The target was the ribosomal protein eL8/eL30/eS12/Gadd45 domain-containing protein from Lactobacillales.

Target sequence: MEQSKKQLNLLGIATRARKLISGEELTIKAIQRHEAKLVIVATDCSDNTKEKLLNKCTYYKVPFDSSFTSDEISIAIGKSRSICAFTEKGFADSYLKLKGTNNMR

Starting minibinder sequence: SLLELIKEWMRAFRRDPDSPRARELAREVREELRRREGSPEGSFARFVLAAMDTADRDAAEGESVDLFLEQLLDITELEMEIVERERRAQ

The two are predicted to dock like this:
């Protein structure tokens, strides 16, 4: 719970720092350009959308996370979005550390 | 400690971002973070450096930085705890 709140706060900080992009098309372009450092897809996105983004991330070796709803993401970044990506490795790594070592086993 | 130095910078910056004290502390924090960029903590260092640049920009534009700095401190405290735990586990 507390770490989840801090992960959402990190999305807000990255947005203000201009180190987060959002939206499906811009995120896919950022993955393809090696600018995306971690991609976040809302848990309530369609299976097709999740699969599309996961496949891109896998091919380009970009970390992928699906832990928060579209509402949670949208509140954190201040606009209605279900897909976003960190464009700075420091932010991405901090986010992954807050998720803990559970995803790195 | 780097965490205490960052806290001192935040206090001085919130009081007056242009004060000699705030500028001195910012320089010290940035220098220490740059030393760590090539270490396991490098991603954390880059994160804080980018956040400090954001605070400078927002303060210069007359924007409030209080909430931003509170959120930054919360994350920084947790990150330092994780780094310390990982270091001891080595």

All structures and mutational effects described here were computed, and none was measured experimentally.

The first variant of the binder was Ala50Leu/Val65Glu. Ala50, in helix 3, rested against target Phe91, while Val65, in helix 4, made no steady contact. The pair seemed to leave predicted affinity intact, and the starting design was retained. Leu50 additionally reached target Lys19 and Glu88, and Glu65 formed a salt bridge with target Arg16, but these contacts brought no evident net benefit.

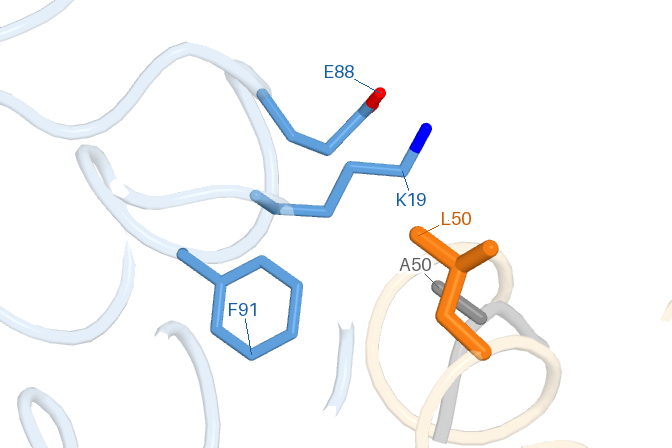
Ala50Leu beside target Lys19, Glu88 and Phe91, with the old side chain in gray, the new one in orange and target residues in blue. The close-ups each come from a single predicted structure, whose polar contacts are dashed; the text goes by what most predictions agree on, which may be fewer bonds.

Ile75Trp replaced a helix 4 residue that lay against target Leu10. With it introduced, the predicted affinity of the binder for the target fell. The binder could no longer be placed reliably, so its new contacts were unknown. The indole may have been too bulky for the space that isoleucine occupied.

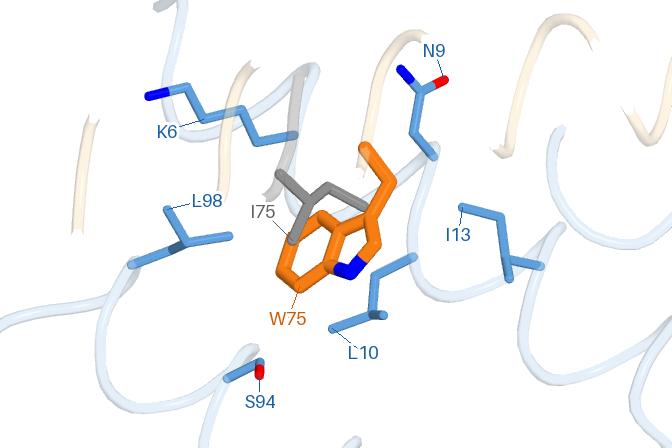
Ile75Trp among target Lys6, Asn9, Leu10 and Ile13.

Phe47Trp/Asp74Ser altered both helices. Phe47, in helix 3, contacted target Leu10, Gly90 and Phe91, whereas Asp74, in helix 4, only grazed target Lys6. Evaluated against the target, the variant showed a loss in predicted affinity. No dependable bound arrangement emerged. Crowding by the larger ring was plausible, although its effect could not be separated from that of the serine.

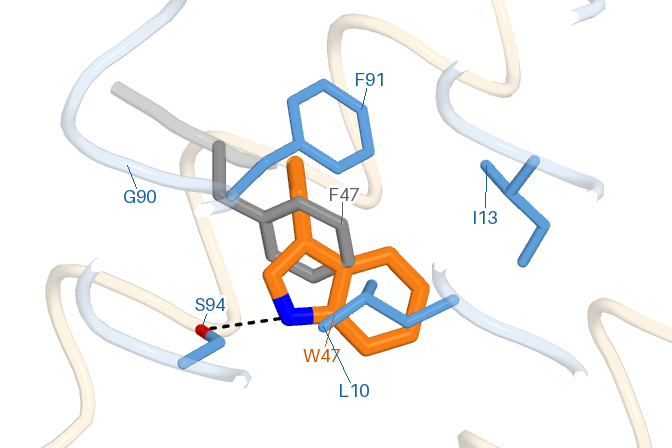
Phe47Trp with target Leu10, Gly90 and Phe91.

Asp58Pro changed a helix 3 residue that formed a salt bridge with target Arg16. The mutation appeared to diminish computed affinity. The binder's position on the target became uncertain. Proline lacks the amide hydrogen needed for helical hydrogen bonding, so it may have distorted the helix as well as removing the charge.

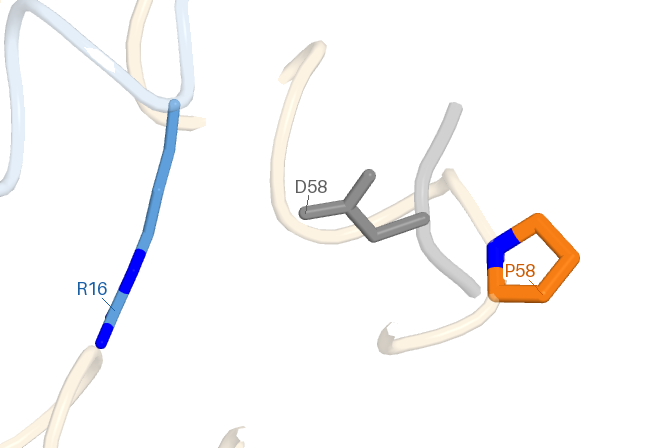
Asp58Pro next to target Arg16.

Glu79Leu substituted a helix 4 glutamate that hydrogen-bonded to target Ser94 and lay along target Lys97, forming a salt bridge with it. With leucine in place, predicted affinity rose sharply, and this became the best design so far. Leu79 nestled against target Ser94, Lys97 and Leu98, while binder Glu86 took over the salt bridge. The site probably preferred a nonpolar group beside the target's leucine and the hydrocarbon stem of its lysine, whose charged tip could find a partner elsewhere.

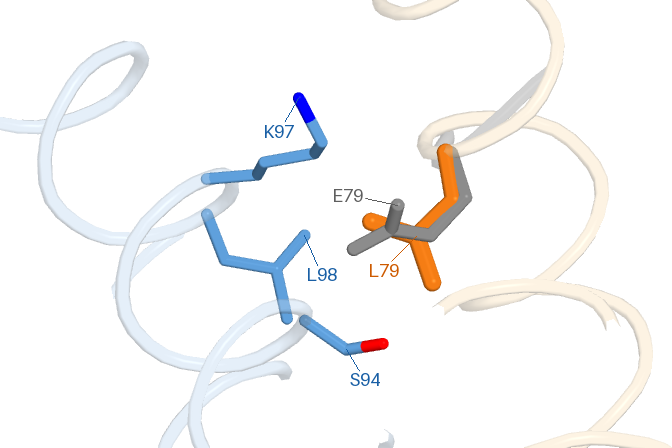
Glu79Leu facing target Ser94, Lys97 and Leu98.

Arg46Leu/Ile82Ala was made on this Leu79 background. Arg46, in helix 3, paired with the charge of target Glu88, and Ile82, in helix 4, touched target Lys97 and Thr101. The variant registered a loss in modelled affinity. Leu46 scarcely reached target Glu88 and Gly90, and Ala82 kept only Lys97. A new salt bridge between binder Asp74 and target Lys6 apparently did not offset the lost ion pair and reduced packing.

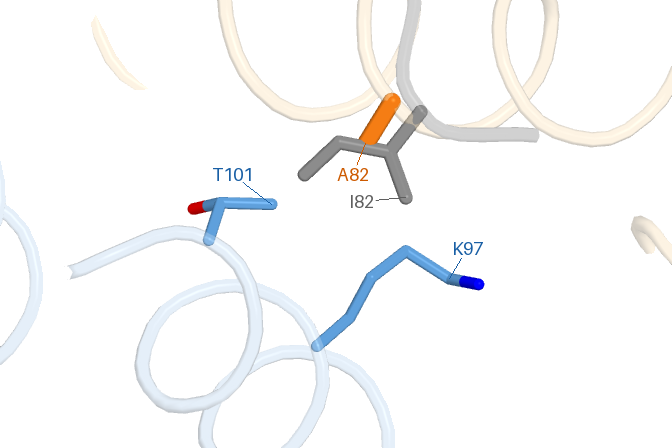
Ile82Ala beside target Lys97 and Thr101.

In Thr54Ala/Leu78Phe, the original helix 3 threonine contacted target Arg16 and Ala17, and the helix 4 leucine contacted target Gln3, Lys6 and Leu98. These mutations seemed to leave predicted affinity about the same and were not carried forward. Ala54 retained only Ala17, Phe78 extended to target Thr101, and binder Asp74 again paired with target Lys6. Small gains and losses may have cancelled, or both sites may simply have been tolerant.

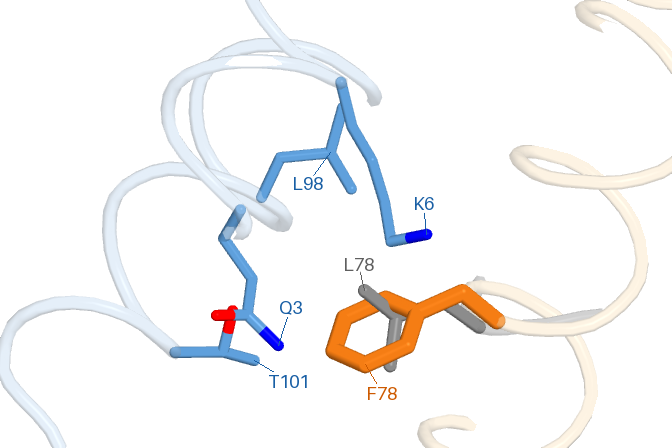
Leu78Phe among target Gln3, Lys6, Leu98 and Thr101.

Phe47Tyr/Ser64Trp modified the ring lying against target Leu10 and Phe91, together with a loop serine whose backbone hydrogen-bonded to target Arg16. With both introduced, computed affinity fell. Tyr47 added contact with target Ile13, but Trp64 lost the hydrogen bond and merely brushed Arg16. Either a hydroxyl in nonpolar surroundings or a disturbed loop could have been responsible.

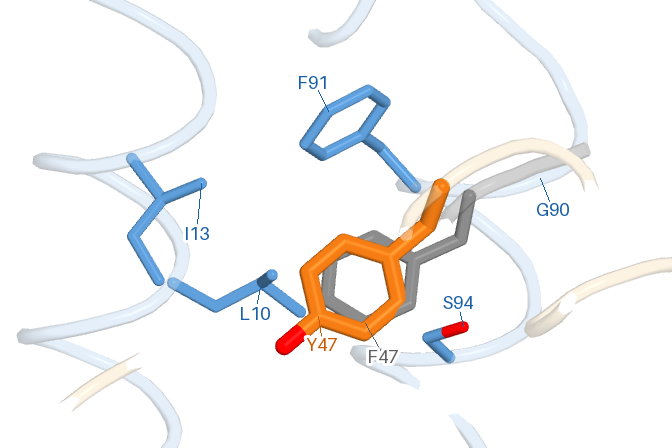
Phe47Tyr with target Leu10, Ile13 and Phe91.

Arg57Leu/Phe68Arg changed residues around target Arg16. Arg57, in helix 3, hydrogen-bonded to its backbone and lay against target Arg18 despite their like charges; Phe68, in helix 4, covered target Ile13 and Arg16. The prediction was a large loss in affinity. Leu57 hardly reached Arg16, and Arg68 gave up Ile13 while placing a positive charge beside Arg16. That arginine gained a salt bridge with binder Glu61 but lost its bond to binder Ser64. Repulsion, poorer packing and lost hydrogen bonds could all have contributed.

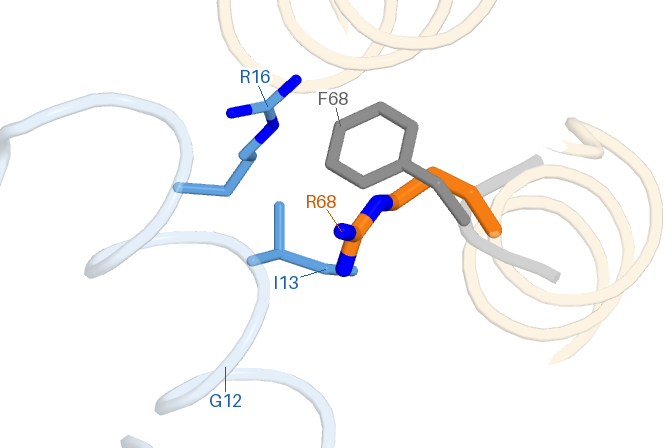
Phe68Arg near target Gly12, Ile13 and Arg16.

Ile75Leu/Ile82Val exchanged aliphatic residues along helix 4, where Ile75 touched target Lys6, Asn9 and Leu10, and Ile82 touched target Lys97 and Thr101. The pair seemed to diminish predicted affinity. Leu75 added target Ile13, but Val82 retained only a glancing contact with Lys97. Binder Gln71 also drew away from Asn9, and binder Leu79 from Lys97, suggesting that the seating of this helix depended on side-chain shape as well as hydrophobicity.

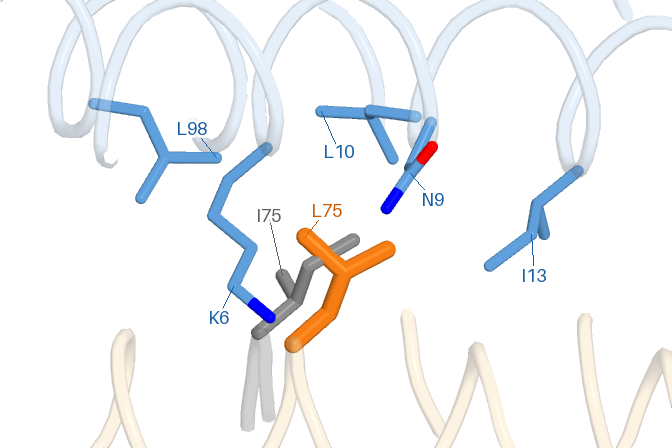
Ile75Leu among target Lys6, Asn9, Leu10 and Ile13.

Phe68Ile/Glu86Trp replaced the ring over target Ile13 and Arg16 and the helix 4 glutamate paired with target Lys97. With these mutations, modelled affinity fell steeply. Ile68 only skimmed Arg16, Trp86 found no lasting partner, and binder Ser64 lost its hydrogen bond, although binder Phe47 now reached Ile13. This and the earlier large loss pointed to a role for the broad face of Phe68, but neither variant isolated it.

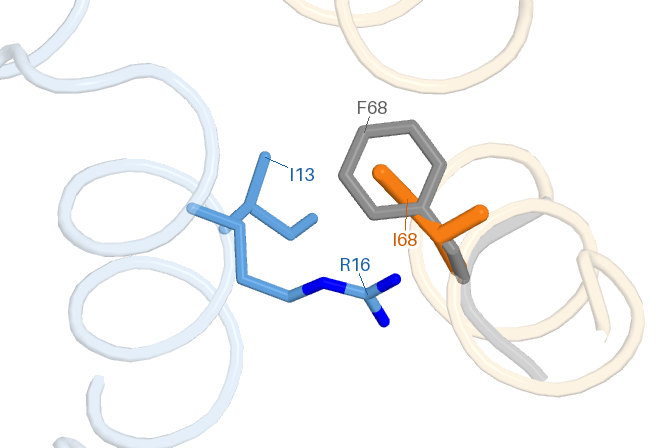
Phe68Ile beside target Ile13 and Arg16.

Asp58Met/Leu78Tyr altered the aspartate paired with target Arg16 and the leucine lying against target Gln3, Lys6 and Leu98. The variant showed a gain in predicted affinity, and both mutations joined Leu79 in the best design so far. Met58 lay along Arg16, while Tyr78 kept the leucine's contacts and hydrogen-bonded to Gln3. Binder Glu61 and Asp74 formed salt bridges with target Arg18 and Lys6, respectively, although binder Ser64 lost its backbone bond. Tyrosine plausibly suited this partly polar site, but methionine's share of the gain was unresolved.

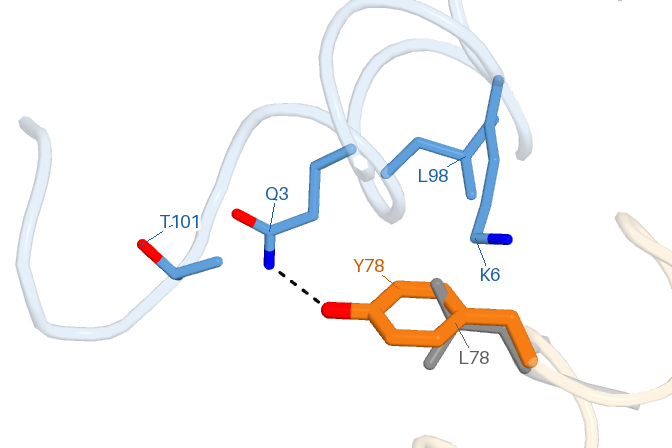
Leu78Tyr with target Gln3, Lys6, Leu98 and Thr101.

Phe47Ile/Ile82Glu was introduced into this design, in which Phe47 touched target Leu10, Phe91 and Ser94, and Ile82 touched target Lys97. The combination appeared to diminish computed affinity. Ile47 met target Gly90 and Phe91 but no longer Leu10, and Glu82 lay against Lys97 without forming a salt bridge. Among other shifts, binder Leu79 lost Lys97 and binder Glu61 lost target Arg18. Isoleucine may have lacked reach, and the new carboxylate may have been poorly compensated.

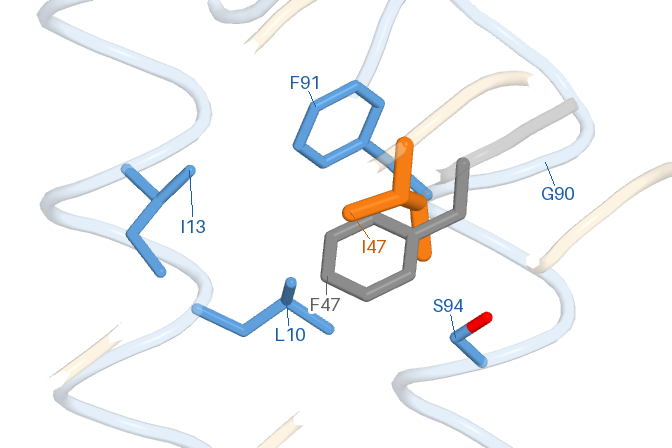
Phe47Ile near target Leu10, Gly90, Phe91 and Ser94.

Gln71Glu/Leu79Phe lay wholly in helix 4. Gln71 contacted target Asn9 and hydrogen-bonded to target Arg16, while Leu79 rested against target Lys97 and Leu98. Once both were replaced, predicted affinity dropped sharply. Glu71 touched target Ile13 and formed a salt bridge with Arg16, and Phe79 added target Ser94, but binder Ile82 lost Lys97. The contacts did not readily explain so large a loss, though the bulkier ring may have displaced the helix.

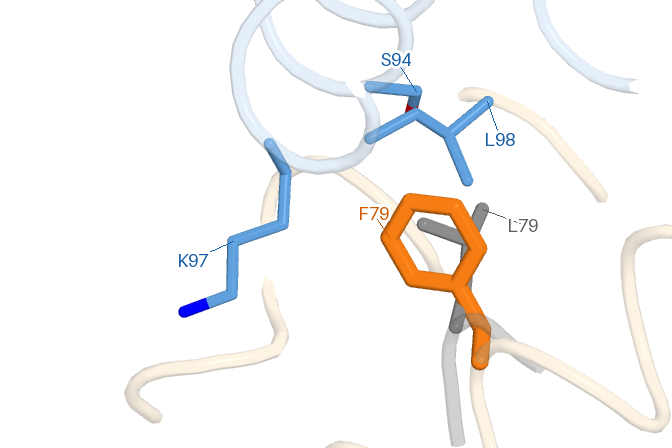
Leu79Phe facing target Ser94, Lys97 and Leu98.

Arg57Gln changed only the arginine that bonded to the backbone of target Arg16 and lay beside target Arg18. The calculation gave essentially no change in affinity, and arginine was retained. Gln57 made just a marginal contact with Arg18, which also lost its salt bridge with binder Glu61. Relief of charge repulsion may have balanced the missing interactions.

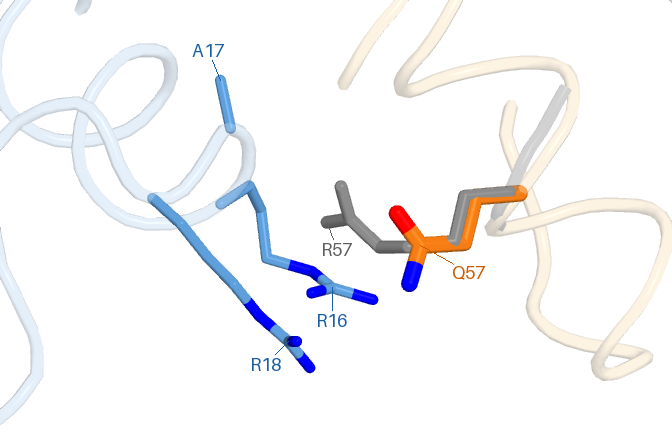
Arg57Gln beside target Arg16, Ala17 and Arg18.

Phe47Met/Thr54Ala altered helix 3, where Phe47 contacted target Leu10, Phe91 and Ser94, and Thr54 contacted target Arg16 and Ala17. The pair seemed to enhance predicted affinity and was carried into the best design so far. Met47 kept Leu10 and Phe91, and Ala54 kept the threonine's partners. Binder Ala50, Leu72 and Leu79 gained contact with target Lys19, Ile13 and Ser94, respectively, while binder Glu61 lost its salt bridge. A flexible methionine and a smaller alanine may together have let the helices settle more closely.

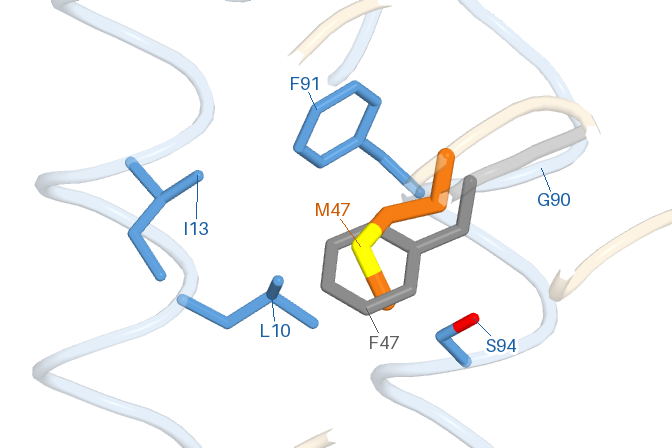
Phe47Met with target Leu10, Phe91 and Ser94.

Ser43Tyr/Leu79Met followed. Ser43, in helix 3, sat against target Gly90 and Asp93 and hydrogen-bonded to the latter, while Leu79 touched target Ser94, Lys97 and Leu98. With these mutations introduced, modelled affinity fell. Tyr43 spread over Asp93, Ser94 and Lys97 without the hydrogen bond, and Met79 lost Lys97. Binder Ala50 and Ile75 also parted from target Lys19 and Lys6, respectively, suggesting a looser overall fit.

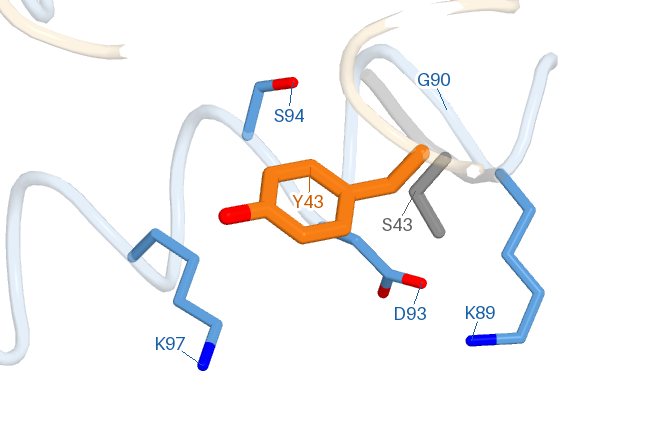
Ser43Tyr, from Ser43Tyr/Leu79Met, near target Gly90, Asp93, Ser94 and Lys97.

Ser43Tyr/Ala54Glu again replaced the serine bonded to target Asp93, now along with the alanine against target Arg16 and Ala17. The variant showed a loss in predicted affinity. Tyr43 behaved as before, and Glu54 gained a salt bridge with Arg16, but binder Arg57 lost its bond to that residue's backbone. Binder Ala50 and Leu72 also left target Lys19 and Ile13. The larger side chains may have held the surfaces apart; Tyr43, common to both losses, was never tested alone.

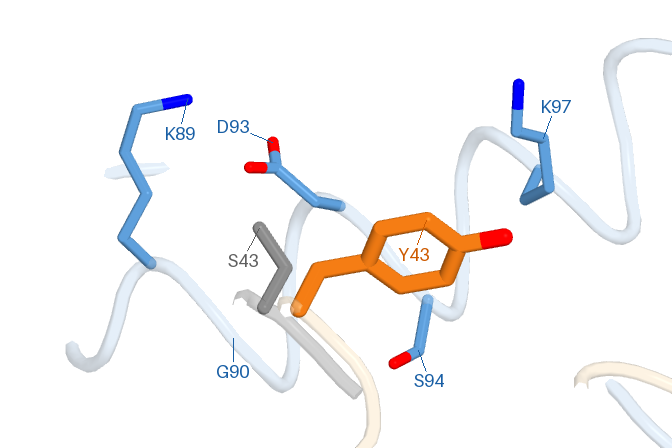
Ser43Tyr, from Ser43Tyr/Ala54Glu, near target Gly90, Asp93, Ser94 and Lys97.

The best design overall was Phe47Met/Thr54Ala/Asp58Met/Leu78Tyr/Glu79Leu. It ranked far above the starting design in predicted affinity, and its interface was modelled with confidence.

Final sequence: SLLELIKEWMRAFRRDPDSPRARELAREVREELRRREGSPEGSFARMVLAAMDAADRMAAEGESVDLFLEQLLDITEYLMEIVERERRAQ

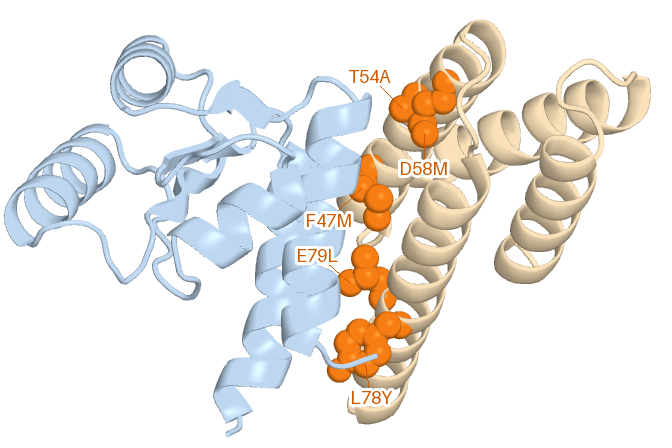
The final complex, with the target in pale blue, the binder in pale orange and side chains differing from the start as orange spheres.

Taken together, the predictions favored a closely fitted, largely nonpolar face on binder helices 3 and 4. The clearest preference was for leucine over glutamate at position 79, against target Ser94, Lys97 and Leu98. Other preferences rested mostly on paired mutations: flexible Met47 against target Leu10 and Phe91, aromatic Phe68 over target Ile13 and Arg16, Met58 in place of aspartate, Ile75 at target Leu10, Ile82 at target Lys97, and small residues at positions 43 and 54. Around these, binder Ser43 and Tyr78 supplied hydrogen bonds, and binder Arg46, Glu63, Asp74 and Glu86 paired with target Glu88, Arg16, Lys6 and Lys97, respectively.

The predictions disfavored tryptophan at binder position 75 and proline at 58. With less certain attribution, they also argued against shortening Ile82, replacing Phe68 or Leu79, and placing tyrosine at 43 or a larger ring at 47. An added salt bridge to target Arg16 did not ensure a predicted gain, and the favored designs placed their charges where the nonpolar fit was preserved.